# Mutating a minibinder against the helicase BlpT

The target is the helicase BlpT from Streptococcus, or possibly one domain of it.

Target sequence: MVDTQVIRDALRLLEDLQSQFATTAPNSYDDRRMRDLLDEVLAVVRKSKTADNKVLIALERFHKSFSVSVGLGAAELTQPAKKAWRAYDAFHMDQVQGNLHLYGIGIGI

Starting minibinder sequence: SIEEIRRELVRKFLRGGKYELERFKERTPDDDGDEVAREVARLLRYFEKQFEQLYRELRSSDGKSEEELDKLLLKYAQRLSDFTNRALRRVRR

The two are predicted to dock like this:
Amino acid sequence: MVDTQVIRDALRLLEDLQSQFATTAPNSYDDRRMRDLLDEVLAVVRKSKTADNKVLIALERFHKSFSVSVGLGAAELTQPAKKAWRAYDAFHMDQVQGNLHLYGIGIGI
Amino acid sequence: SIEEIRRELVRKFLRGGKYELERFKERTPDDDGDEVAREVARLLRYFEKQFEQLYRELRSSDGKSEEELDKLLLKYAQRLSDFTNRALRRVRR
Repeated sequence: MVDTQVIRDALRLLEDLQSQFATTAPNSYDDRRMRDLLDEVLAVVRKSKTADNKVLIALERFHKSFSVSVGLGAAELTQPAKKAWRAYDAFHMDQVQGNLHLYGIGIGI
Repeated sequence: SIEEIRRELVRKFLRGGKYELERFKERTPDDDGDEVAREVARLLRYFEKQFEQLYRELRSSDGKSEEELDKLLLKYAQRLSDFTNRALRRVRR
């Protein structure tokens, strides 16, 4: 039940982020890469019924790459896209990294 | 030109540092906590050190492709992100 809620929350937040990010006008290399990161992580999340180690690792890898891209200004985010990212980032730090730590998975992966 | 690329990479890195500091501040209470103040100081010192290292590597990057320079930027940006995440976990326990 708890694992199912983590998956549902991740799916909801990532789909919202994907939707808001898709409204950006530029089709640069960086924008395409960020869209690909979302496609890849959502493919994993959509196929999963529990937040097992495979899913948590995929979420962690997504977060590291996407967060860096946001910080470097790879895309000019609209205010709704920024809000969606901040919501996912908060969820990630609270629910994904906490669960990775609890299971003893190394942060450097 | 290579000089224009290097200037753009420096600008992106500085933007990244500002982003990480803002991300840290948004996730911590606006209070007079000594722990938060110490972590902000620690973040700033770490960011400055990483900037100095990146700058040295950019100065010695003759012959590197734009892709190789982008990978260098990503390496240092990841260090800022990782350090910030660690700081957030310490103050949010």

All structures and binding outcomes here are computed, and none has been measured.

## 1. Ser81 to His

Binder Ser81, in helix 3, only grazes target Ser67 and Val68. The predicted verdict on replacing it with His is a gain, and this mutant becomes the current lead.

His81 hydrogen-bonds to target His63 and rests against His63, Lys64 and Val68. Binder Arg15 and Arg89 also pick up contacts. The polar ring probably fills space that serine leaves empty.

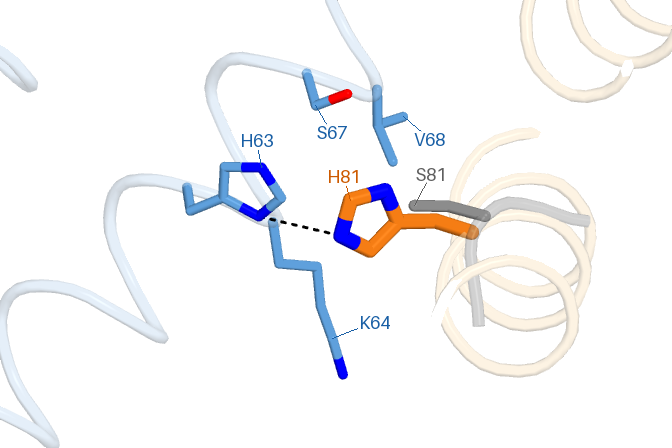
Ser81 to His beside target His63, Lys64, Ser67 and Val68, with the old side chain gray, the new one orange and target residues blue. Dashes in these pictures mark polar contacts in a single prediction; only those that persist from model to model count as bonds in the text.

## 2. Tyr19 to Ala and Arg23 to Ile

In binder helix 1, Tyr19 hydrogen-bonds to target Ser67 and Trp85 and lies against Val70 and Gly71, while Arg23 forms a salt bridge with target Asp89. The Ala19/Ile23 mutant should bind far less avidly than the current lead.

The binder shifts position. Ala19 reaches only target Gly71, and Ile23 just brushes Ser67. Losing the ring, its hydrogen bonds and the charge pair together probably unseats the helix.

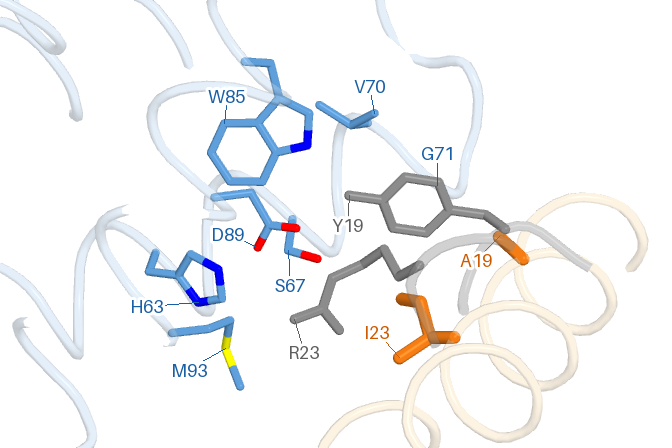
Tyr19 to Ala and Arg23 to Ile, with target Ser67, Val70, Gly71, Trp85 and Asp89.

## 3. Gly16 to Ala and Gln78 to Glu

Binder Gly16, in helix 1, makes a backbone hydrogen bond with the backbone of target Gly71, and Gln78, in helix 3, leans on target Lys64. The computed reading for Ala16 with Glu78 is a probable gain in affinity. Both mutations join the current lead.

Both contacts persist, while binder His81 loses its hydrogen bond to target His63, so the contacts do not explain the gain. Alanine may steady the helix, and glutamate may complement the lysine's charge, but neither is tested alone.

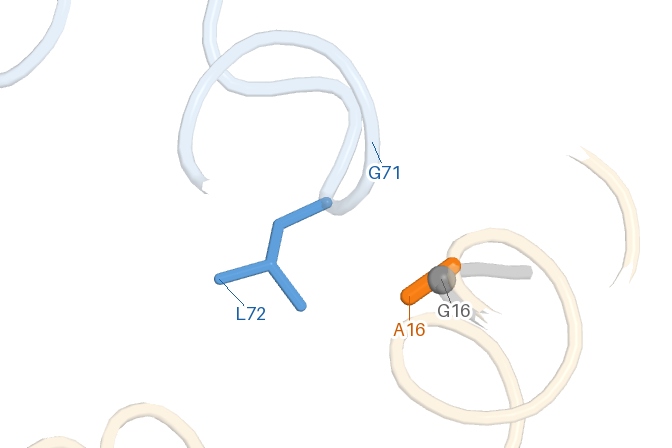
Gly16 to Ala, with target Gly71 and Leu72.

## 4. Lys12 to Ile and Arg27 to Tyr

In binder helix 1, Lys12 skims target Gly71 and Leu72. Arg27 rests on target Ala90 and, in the current lead, pairs with Asp94. Changing them to Ile and Tyr renders the binder less potent in the prediction.

Ile12 settles against target Leu72, and Tyr27 contacts Asp89 and Ala90, hydrogen-bonding to Asp89. The salt bridge is gone, and this acidic patch may prefer a positive charge to a neutral ring.

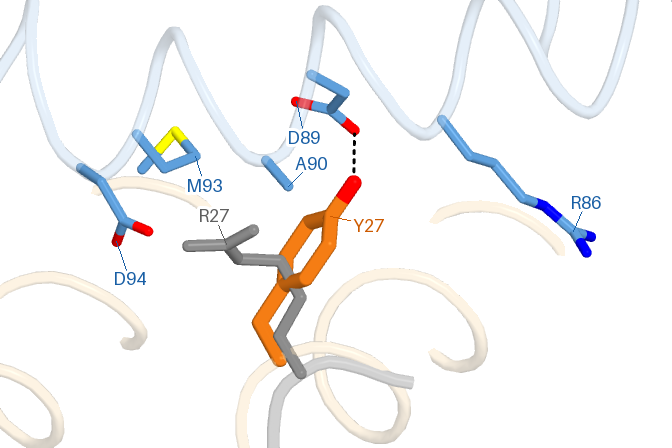
Arg27 to Tyr, with target Arg86, Asp89, Ala90, Met93 and Asp94.

## 5. Arg15 to Leu and Ala77 to Trp

Binder Arg15, in helix 1, hydrogen-bonds to the backbone of target Val70 and Gly71 and touches Gly73. Ala77, in helix 3, sits against target Leu72. Modelled with the target, the Leu15/Trp77 mutant appears to be a far weaker binder.

No reliable binding arrangement emerges. Leucine cannot replace arginine's hydrogen bonds, and tryptophan may be too large for alanine's place. Either could be responsible.

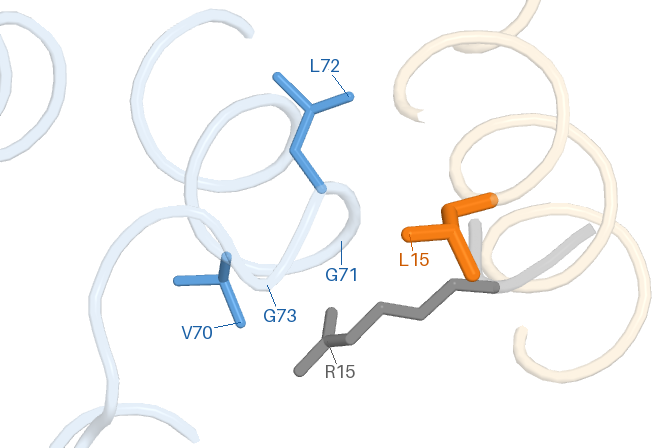
Arg15 to Leu, with target Val70, Gly71, Leu72 and Gly73.

## 6. Glu78 to Asn and Arg92 to Val

Binder Glu78 lies against target Lys64, and Arg92, in the tail after helix 3, forms a salt bridge with target Asp94. With Asn and Val in their places, predicted binding worsens.

Asn78 still touches target Lys64, but Val92 finds no lasting partner. Each mutation removes a charge that complements the target, which plausibly accounts for the loss.

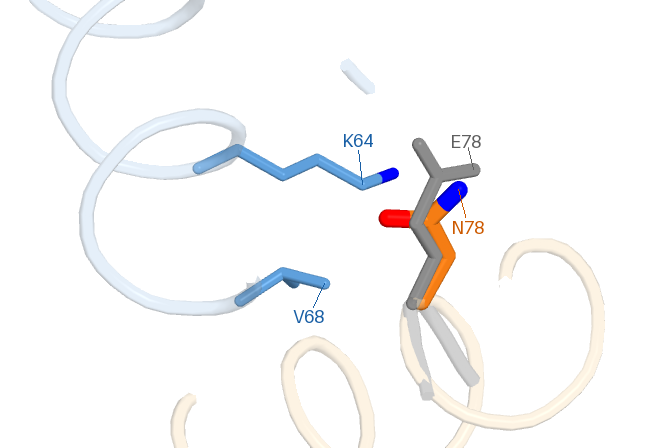
Glu78 to Asn, with target Lys64 and Val68.

## 7. Arg27 to Trp and Leu74 to Trp

Binder Arg27 meets target Ala90 and Asp94, while Leu74, in helix 3, scarcely reaches target Val68. For tryptophan at both positions, the computed verdict is a loss.

Trp27 spreads over target Arg86, Asp89 and Ala90 and hydrogen-bonds to Asp89. Trp74 covers target Val68, Ser69 and Leu72. As with Tyr27, the added contact apparently fails to repay the missing salt bridge, though Trp74 may carry its own cost.

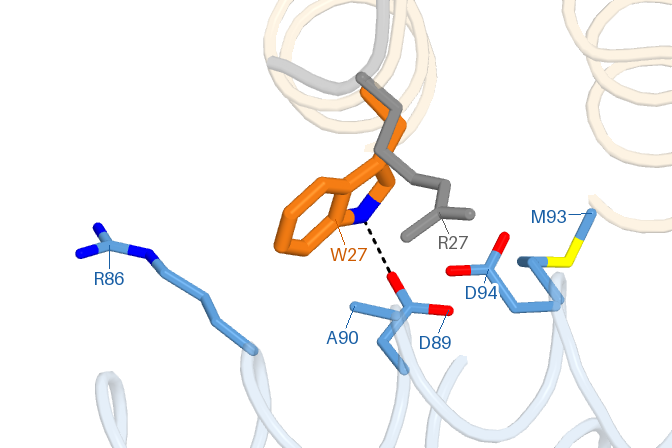
Arg27 to Trp, with target Arg86, Asp89, Ala90, Met93 and Asp94.

## 8. Arg27 to Glu and Asn85 to Trp

Binder Arg27 pairs with target Asp94, and Asn85, in helix 3, rests on target Met93. The Glu27/Trp85 mutant is expected to bind much less avidly than the current lead.

Binder Trp85 contacts target His63, His92, Met93 and Gln97, with a hydrogen bond to Gln97. Glu27, however, brings a negative charge close to target Asp89. Trading attraction for repulsion is a likely cause, although the bulky ring may contribute.

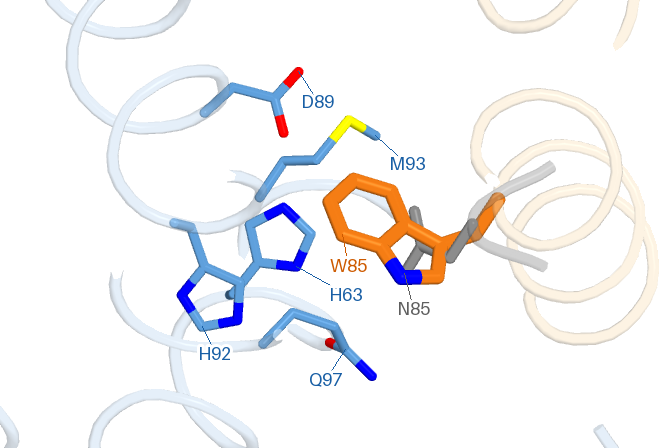
Asn85 to Trp, with target His63, Asp89, His92, Met93 and Gln97.

## 9. Lys49 to Arg

Binder Lys49, in helix 2, has no persistent contact with the target. The prediction for Arg here reads as probably no real difference, so the current lead stays.

Arg49 finds no partner either, as might be expected of a charge-preserving exchange away from the interface.

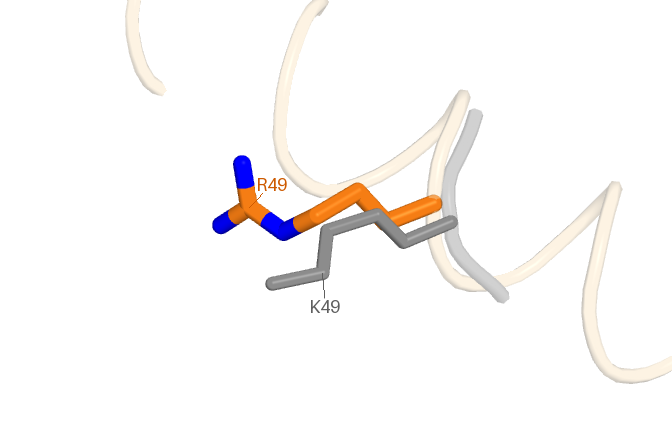
Lys49 to Arg, with no target residue near enough to draw.

## 10. Tyr19 to Leu

Binder Tyr19 hydrogen-bonds to target Ser67 and Trp85, with its ring against Val70 and Gly71. Changing it to Leu renders the modelled binder far less potent.

The complex no longer takes a dependable shape. This single mutation isolates the importance of Tyr19. Hydrophobic bulk seems insufficient here, probably because the site needs the flat ring, the hydroxyl or both.

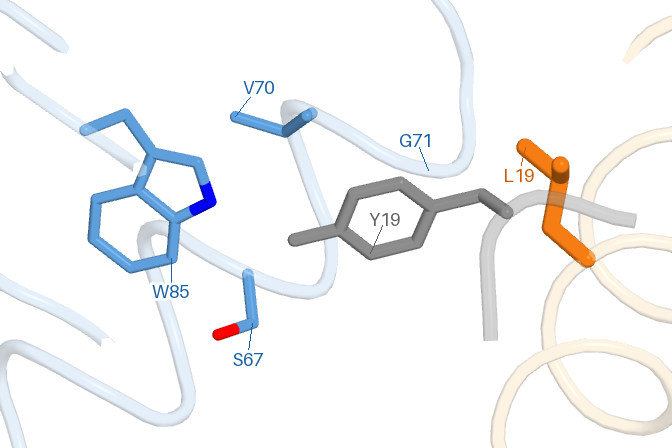
Tyr19 to Leu, with target Ser67, Val70, Gly71 and Trp85.

## 11. Glu26 to Asp

Binder Glu26, in helix 1, makes glancing contact with target Arg86. In the modelled complex, the Asp26 mutant seems no different as a binder, and it is not carried forward.

Asp26 forms a salt bridge with target Arg86. A charge pair at the rim, competing with water, may be worth little, especially when the old residue offers the same charge.

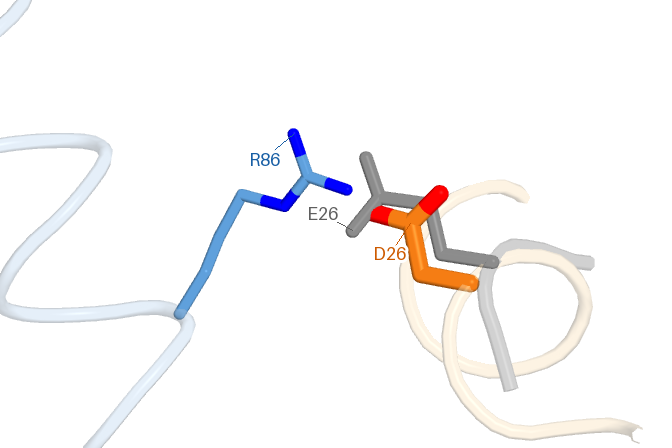
Glu26 to Asp, with target Arg86.

## 12. Arg42 to Lys

Binder Arg42, in helix 2, holds no regular contact with the target. With Lys in its place, predicted binding is steady, and the current lead is unchanged.

Lys42 also stays clear of the target. It keeps the charge and presumably leaves the binding face undisturbed.

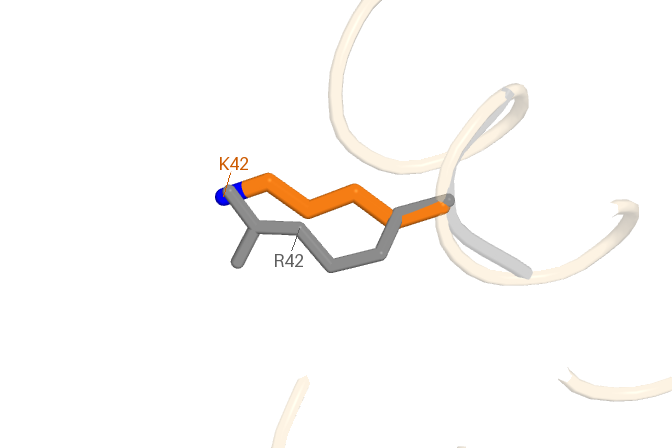
Arg42 to Lys, with no target residue in range.

## 13. Tyr19 to Arg and Glu20 to Lys

Binder Tyr19 spans target Ser67, Val70, Gly71 and Trp85, while neighboring Glu20 only brushes target Ser67. The predicted verdict on Arg19 with Lys20 is a large loss.

Arg19 hydrogen-bonds to the backbone of target Val70 and touches Gly71, and Lys20 hydrogen-bonds to Ser67. The link to target Trp85 disappears. Together with the Ala and Leu mutants, this suggests that the site depends on tyrosine's particular shape and bonding.

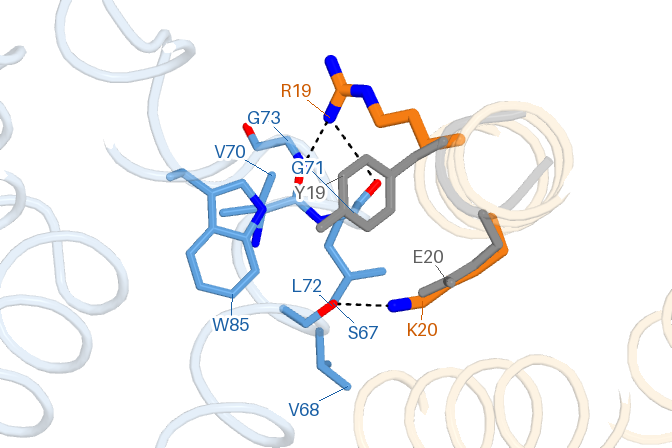
Tyr19 to Arg and Glu20 to Lys, with target Ser67, Val70, Gly71 and Trp85.

## 14. Leu14 to Lys

Binder Leu14, in helix 1, makes no sustained contact with the target. The Lys14 mutant is expected to bind about as the current lead does, and it is not adopted.

Lys14 likewise stays out of contact. Although it adjoins interface residues in sequence, the turn of the helix probably points it elsewhere.

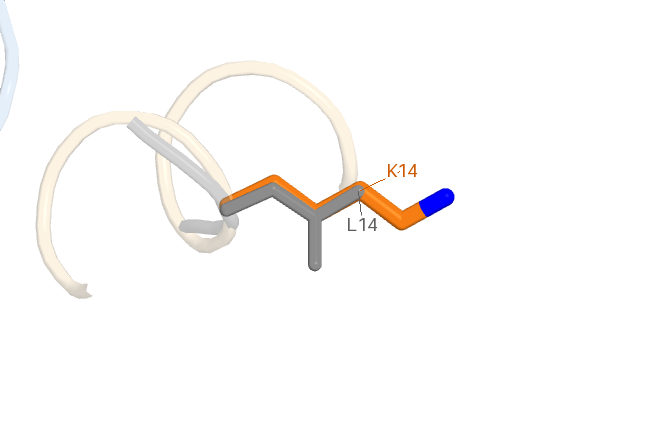
Leu14 to Lys, with no target residue close enough to show.

## 15. Leu73 to Glu

Binder Leu73, in helix 3, lies against target Leu72. The computed reading for Glu is probably no real change in affinity, so the current lead keeps leucine.

Glu73 still touches target Leu72. The position may be exposed enough for glutamate's methylene groups to make contact while its charge stays in water.

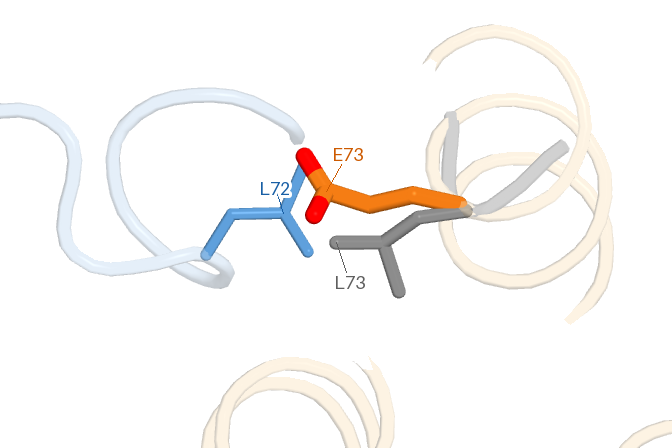
Leu73 to Glu, with target Leu72.

## 16. Arg23 to Lys and Arg89 to Tyr

Binder Arg23 pairs with target Asp89. Binder Arg89, in helix 3, hydrogen-bonds to the backbone of target Gln97 and to His101, against which it also lies. Substituting Lys23 and Tyr89 is predicted to render the binder less potent.

Lys23 only grazes target Ser67 and Asp89, and Tyr89 touches His101 without the hydrogen bonds. Binder Tyr19 also loses its bond to target Ser67. Arginine's reach and broad hydrogen-bonding head may matter at either position.

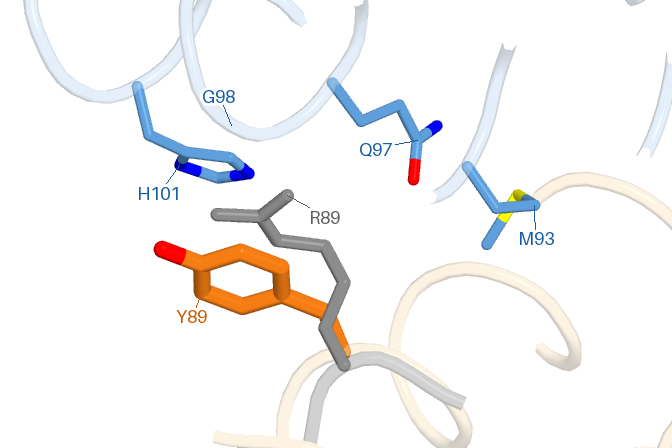
Arg89 to Tyr, with target Met93, Gln97, Gly98 and His101.

## 17. Leu73 to His and Asn85 to Lys

In binder helix 3, Leu73 touches target Leu72 and Asn85 touches target Met93. Modelled in the complex, the His73/Lys85 mutant seems a weaker binder.

His73 keeps its contact, while Lys85 leaves target Met93 to pair with Glu60 and touch Gln97. Binder Arg27 switches from target Asp94 to Asp89, and His81 loses a hydrogen bond that it makes to target Ser67 in the current lead. Since position 73 tolerates Glu, Lys85 is the likelier cause, though this is unproven.

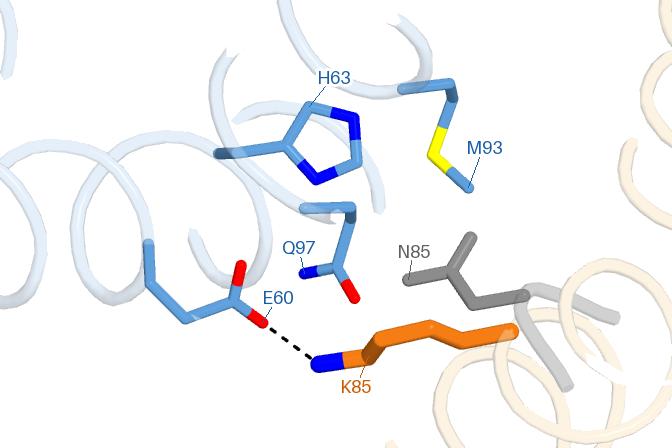
Asn85 to Lys, with target Glu60, His63, Met93 and Gln97.

## What the target wants from a binder

The best design overall is mutant 3, which carries Ser81 to His, Gly16 to Ala and Gln78 to Glu. It is predicted to bind far better than the starting design, through a confidently modelled interface.

Final sequence: SIEEIRRELVRKFLRAGKYELERFKERTPDDDGDEVAREVARLLRYFEKQFEQLYRELRSSDGKSEEELDKLLLKYAERLHDFTNRALRRVRR

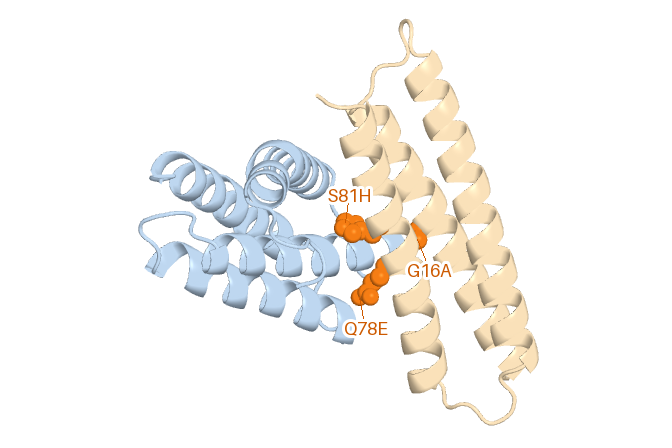
The final complex, with the target pale blue, the binder pale orange and the side chains that differ from the start as orange spheres.

On binder helix 1, the predictions most clearly favor Tyr19, hydrogen-bonded to target Ser67 and Trp85. Nearby, Arg15 and the backbone of Ala16 engage the target backbone at Val70 and Gly71. On helix 3, they favor His81 against target Lys64, Ser67 and Val68, with the acidic Glu78 and Asp82 beside Lys64.

Support for the other preferences comes from paired mutations and is less certain. The predictions favor arginines at binder positions 23, 27 and 92, facing target Asp89 and Asp94, and at 89, facing target Gln97 and His101. They also favor keeping the small Ala77 against target Leu72 and the compact Asn85 against target Met93. Binder positions 14, 26, 42, 49 and 73 each tolerate a substitution.

The predictions disfavor replacing Tyr19, placing an acid at binder position 27 near target Asp89, and trading the interface arginines for aromatic or hydrophobic side chains, even when the replacement touches more of the target.